Single-residue changes in a minibinder against BolA

The target was the cell division protein BolA from unclassified Gammaproteobacteria.

Target sequence: MNIKSIEDELQNAFPDSQIRVSSEGKLLKLNIKALQFKNITKVKRQQMIYAVINHRIKTGEVHAVSISATGPNEVEK

Starting minibinder sequence: MEFTLTLKDGTILAVTVDTIITPSGDESFVFFIYDINDPDADDKILVGDDPDEFEKYDDGSINKKALKKLIQ

All structures and effects on binding reported here were inferred by computation, and none was measured.

(1) The first mutant, D38→E in a loop of the starting binder, gave a large predicted loss. D38 had only grazed target K42, and with the longer glutamate the binder could not be placed reliably. So marginal a contact did not explain the loss. The starting design remained the template for the next change.

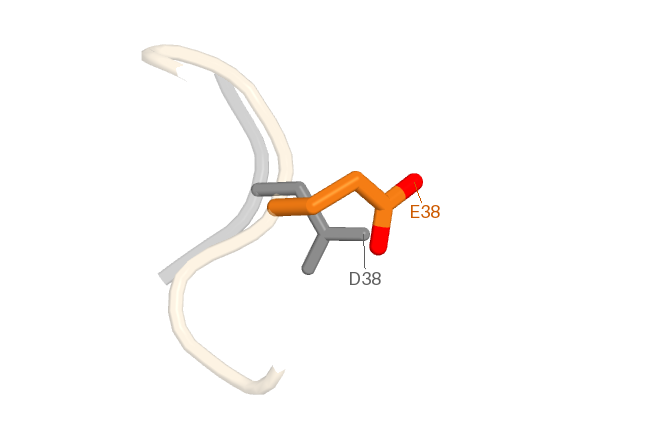
Close-up of D38→E, with the old side chain gray and the new one orange; target residues, blue in the close-ups, are here too distant to be drawn. Throughout, dashed lines are the polar contacts of just the one model drawn; a bond that most other predictions lack is treated as absent in the text.

(2) I21→L, in the binder's second strand, left predicted binding essentially unchanged. Both isomers only brushed target K58, which suggested that the branching of this side chain mattered little. Binder I20 gained a contact with target I57 without evident benefit, and the template was kept.

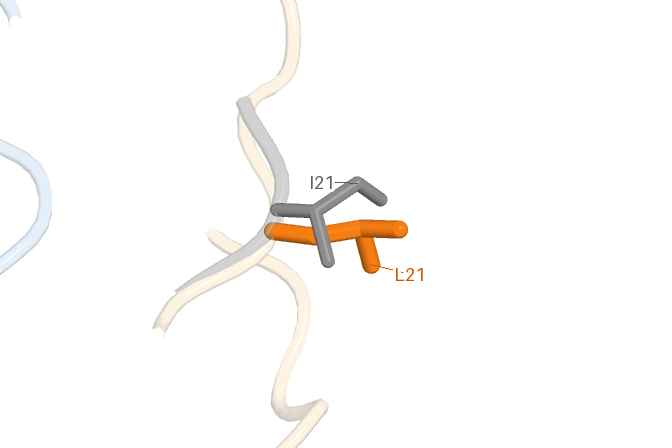
Close-up of I21→L, with no target residue near enough to be drawn.

(3) With P23→D, in the loop after the second strand, predicted binding was improved. Proline had scarcely reached target K58, whereas aspartate formed a main-chain hydrogen bond with it and lay against both K58 and T59. Binder I20, T22 and K44 gained contacts with target I57, K58 and S66, respectively, while binder A41 lost its backbone hydrogen bond to target K42. Replacing proline frees a backbone NH and relaxes the loop, which may have allowed the new bond, and a negative charge probably suited the nearby lysine. This mutant became the template.

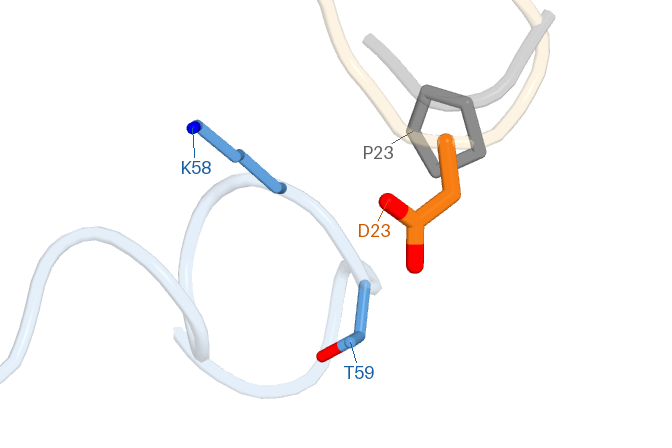
Close-up of P23→D with target K58 and T59.

(4) The mutant carrying I33→A, in the third strand, was predicted to bind far more weakly than the template. The backbone hydrogen bond from this position to target Q46 faded to a marginal contact. Binder T22 also lost contact with target K58, and binder D43 with Q46, although the bond from binder A41 to target K42 returned. Isoleucine favors strand structure, and its bulk may have held the backbone in position.

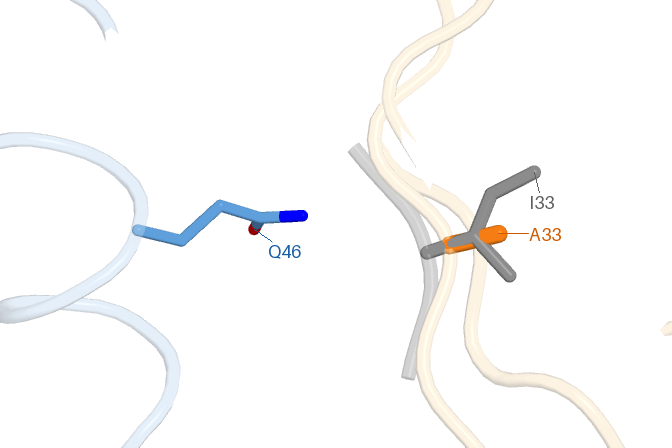
Close-up of I33→A with target Q46.

(5) D49→N, in the loop after the fourth strand, reduced predicted binding. Asparagine kept a hydrogen bond to target H63 but no longer rested against it. The contacts of binder T22 with target K58 and binder K44 with target S66 disappeared, while binder A41 regained its bond to target K42. A neutral amide may have been a poorer partner for the histidine than a carboxylate.

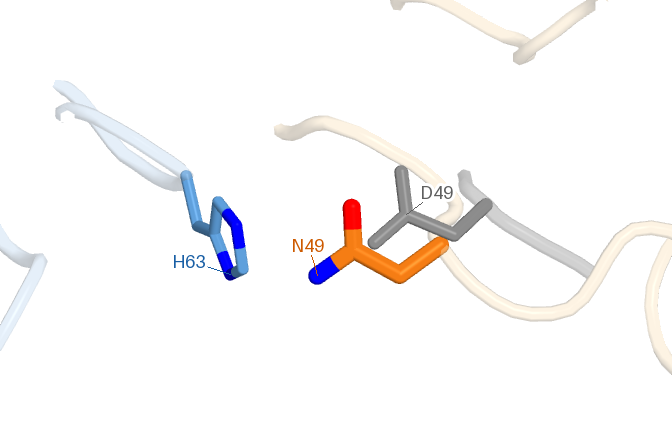
Close-up of D49→N with target H63.

(6) A large predicted loss followed I45→Y in the fourth strand. Isoleucine had nestled against target Y50, V65 and I67 while pairing its backbone with that of V65. With tyrosine, the model found no dependable binding arrangement. This hydrophobic patch probably lacked room for a long aromatic side chain with a polar tip.

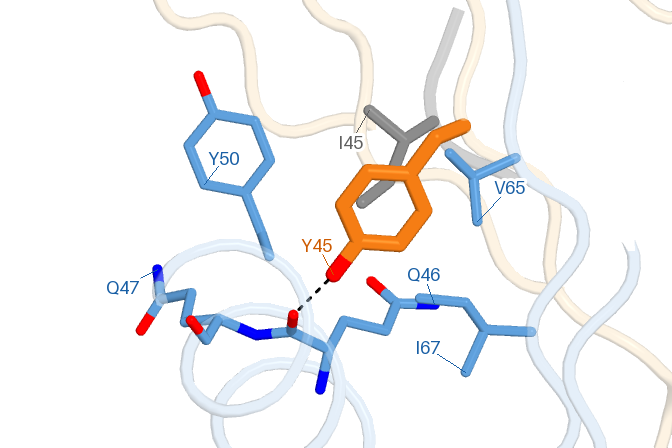
Close-up of I45→Y with target Q46, Q47, Y50, V65 and I67.

(7) The predicted effect of I33→S, in the third strand, was negative. Serine preserved the backbone hydrogen bond to target Q46, and binder D42 gained a salt bridge with target K77. However, hydrogen bonds from binder K44 to target Q46 and binder D49 to target H63 were lost, as was the contact of binder T22 with target K58. The retained backbone bond may explain why serine cost less than alanine, but neither small residue appeared to support the strand as isoleucine had.

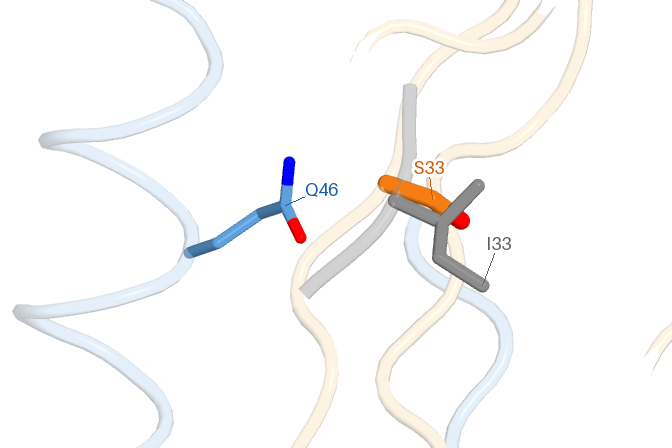
Close-up of I33→S with target Q46.

(8) A41→Y, in the loop before the fourth strand, made the design much less likely to bind, by the model. Alanine had made only glancing contact with target K42, and the mutant yielded no trustworthy complex. A bulky ring may have crowded the target surface beside this loop.

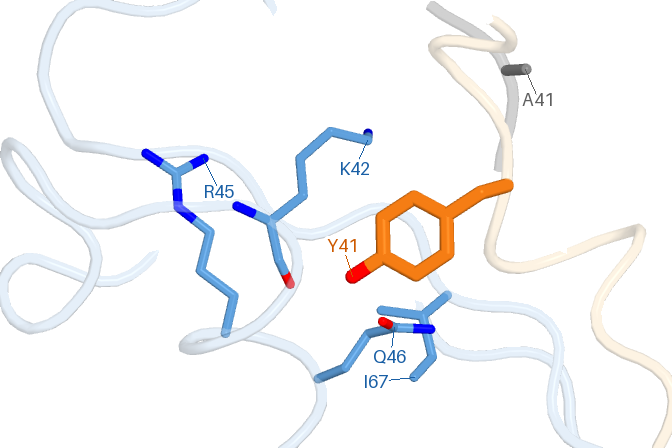
Close-up of A41→Y, with the mutant laid onto the template's pose, showing target K42, R45, Q46 and I67.

(9) V30→I, in the third strand, produced a predicted gain. Both residues leaned on target Y50, and no contacts changed elsewhere, so the contacts alone did not explain the result. The added methylene may have filled the space beside the aromatic ring more fully while keeping the β-branching that suits a strand. The change was carried forward, giving a template with both D23 and I30.

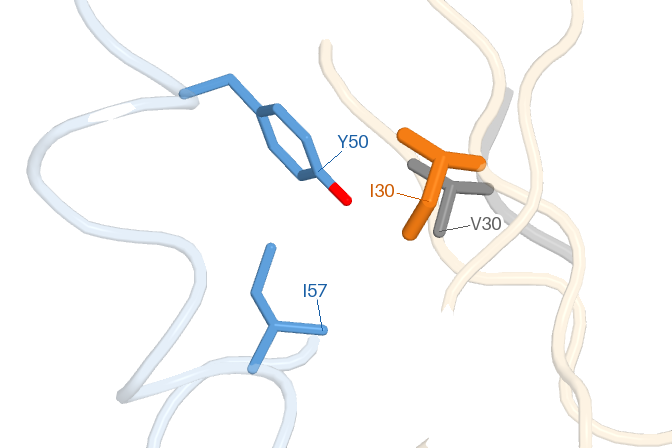
Close-up of V30→I with target Y50 and I57.

(10) Against this new template, L46→I in the fourth strand reduced predicted binding. Neither side chain did more than skim target H63 and A64. Elsewhere, binder F32, I33 and Y34 lost their respective interactions with target Q47, Q46 and K42, while binder I30 reached target I57 and the backbones of binder P39 and A41 bonded to K42. The altered branching may have acted indirectly, by shifting how the third strand met the target.

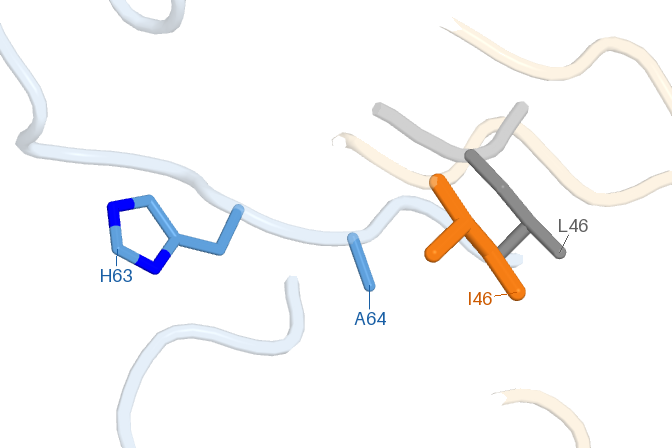
Close-up of L46→I with target H63 and A64.

(11) Predicted binding was greatly reduced by F32→Y in the third strand. Phenylalanine had lain across target Q46, Q47 and Y50, but tyrosine retained only Y50. Binder I20 also parted from target I57 and K58, and binder T22 from K58. The added hydroxyl was probably hard to accommodate against the target helix, with effects that spread to the binder's second strand.

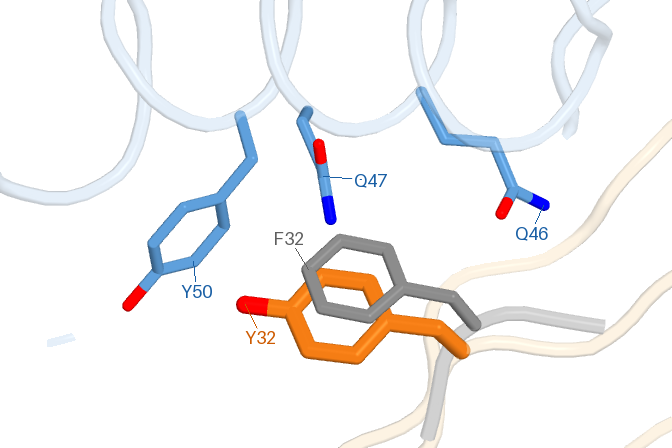
Close-up of F32→Y with target Q46, Q47 and Y50.

(12) K44→H, in the fourth strand, had a strongly negative predicted effect. Histidine kept both the backbone hydrogen bond to target Q46 and the contact with target S66. Binder F32 and Y34 lost touch with target Q47 and K42, respectively, while binder A41 bonded to K42 and binder I45 met Q46. These modest shifts did not account for so large a loss, although lysine's charge or flexibility may have mattered.

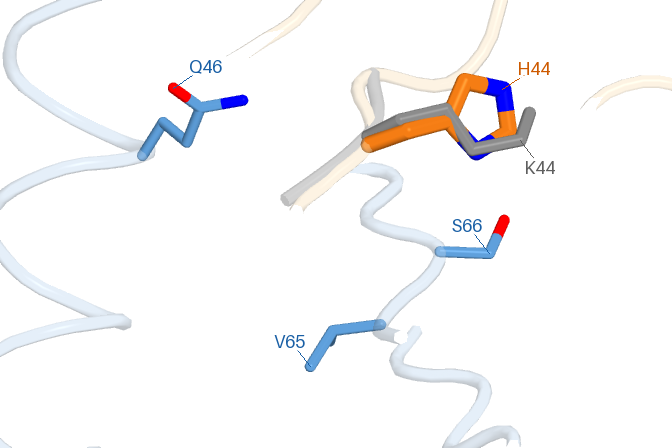
Close-up of K44→H with target Q46, V65 and S66.

(13) The fourth-strand mutant D43→N was predicted to bind more weakly. Asparagine maintained the main-chain pairing with target I67 and the contact with target Q46, but the salt bridge to target K42 gave way to a hydrogen bond with that residue's backbone. Binder T22, I33 and Y34 lost interactions, while binder P39, D42 and I45 gained others. These gains apparently did not make up for removing the charge opposite the lysine.

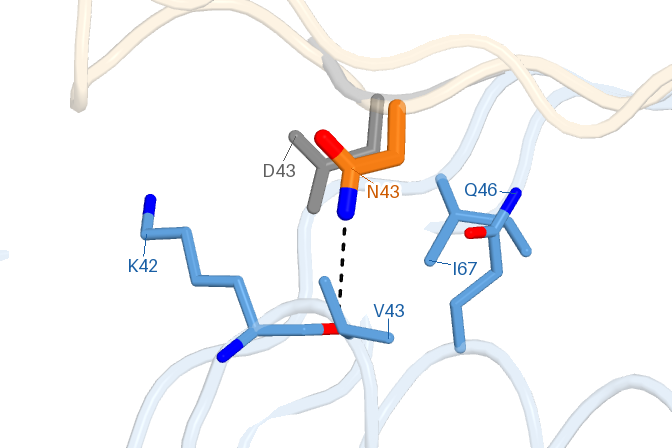
Close-up of D43→N with target K42, V43, Q46 and I67.

(14) D42→P, just before the fourth strand, gave a predicted loss. Aspartate had hydrogen-bonded to target S66 and rested against target I67, whereas proline only skirted these residues and target S68. Binder F32, I33 and Y34 also lost interactions. Proline has no side-chain group for hydrogen bonding, and that deficit seemed to outweigh the gains elsewhere, including a salt bridge from binder D40 to target K77.

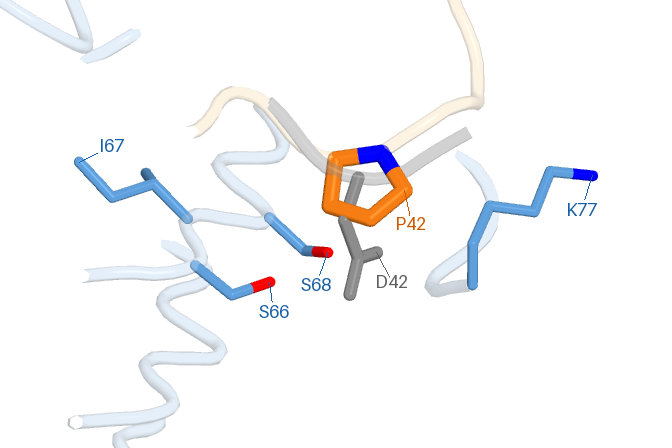
Close-up of D42→P with target S66, I67, S68 and K77.

(15) By the model, the loop change D49→L made binding far less likely. Leucine lay against target H63 but could not reproduce the hydrogen bond. Binder I20, T22 and F32 lost contacts with target I57, K58 and Q47, respectively, although binder P39 gained a backbone bond to target K42. Together with the milder loss for asparagine on the earlier template, this suggested that H63 favored a hydrogen-bonding partner, preferably a charged one.

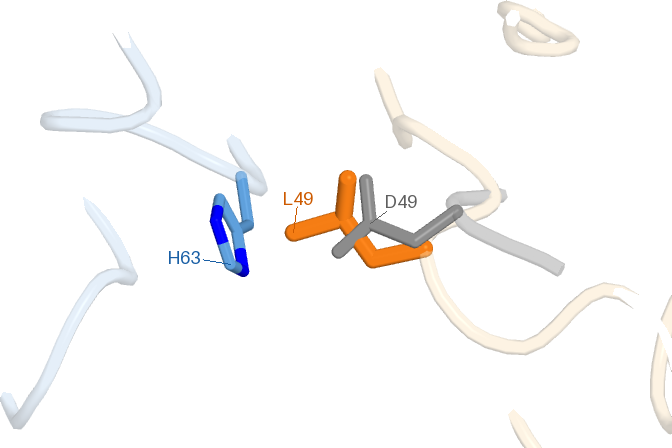
Close-up of D49→L with target H63, the old binder being laid onto the new pose.

(16) For D43→Y in the fourth strand, predicted binding was reduced. Tyrosine spread over target K42, V43 and Q46 and kept the main-chain bond to target I67, but the salt bridge was gone. Binder F32 also lost contact with target Q46 and Q47, and binder T22 with target K58. As with asparagine, the missing negative charge was a plausible cause, and an aromatic ring did not compensate.

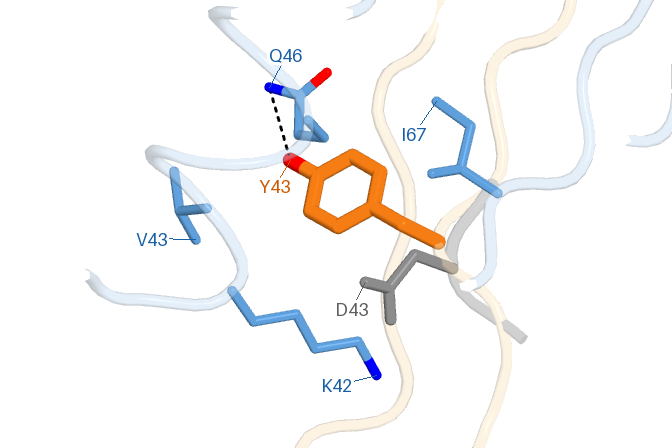
Close-up of D43→Y with target K42, V43, Q46 and I67.

(17) The loop change D42→S resulted in a large predicted loss. Despite its hydroxyl, serine made no hydrogen bond to target S66 and sat only at the fringe of target S66, I67 and S68. Binder T22, F32 and I33 lost interactions, while binder I30 and A41 gained them. Both replacements at this position pointed to a need for aspartate's reach or charge, but the contacts did not show why serine fared worse than proline.

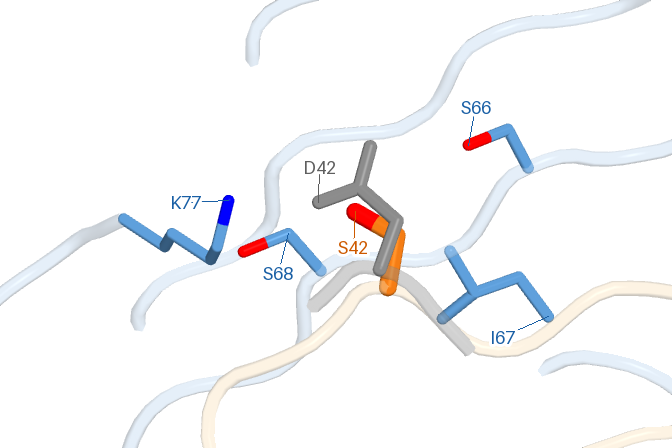
Close-up of D42→S with target S66, I67, S68 and K77.

The best design overall was mutant 9, which combined P23→D and V30→I. It was predicted to bind far more tightly than the starting design, and its interface was modelled with confidence.

Final sequence: MEFTLTLKDGTILAVTVDTIITDSGDESFIFFIYDINDPDADDKILVGDDPDEFEKYDDGSINKKALKKLIQ

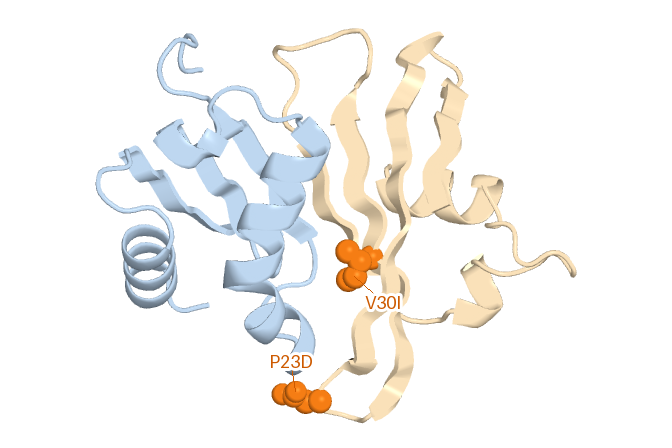
The whole final complex, with the target pale blue, the binder pale orange and the side chains introduced by P23→D and V30→I as orange spheres.

Taken together, the predictions favored a binder that laid its fourth strand along the target's, with the backbones of binder D43, I45 and V47 bonded to target I67, V65 and H63. Beside this pairing, they favored closely fitted hydrophobic side chains around target Y50: isoleucine at binder positions 30 and 45, and phenylalanine at 32. Around that core they preferred aspartate, at binder position 23 beside target K58 and T59, at 42 for target S66, at 43 for the salt bridge to target K42, and at 49 for target H63.

The predictions disfavored tyrosine at binder positions 32, 41 and 45, and every neutral replacement tried at 42, 43 and 49. They also favored retaining binder I33, D38, K44 and L46, where even limited side-chain contact with the target did not make a position safe to change.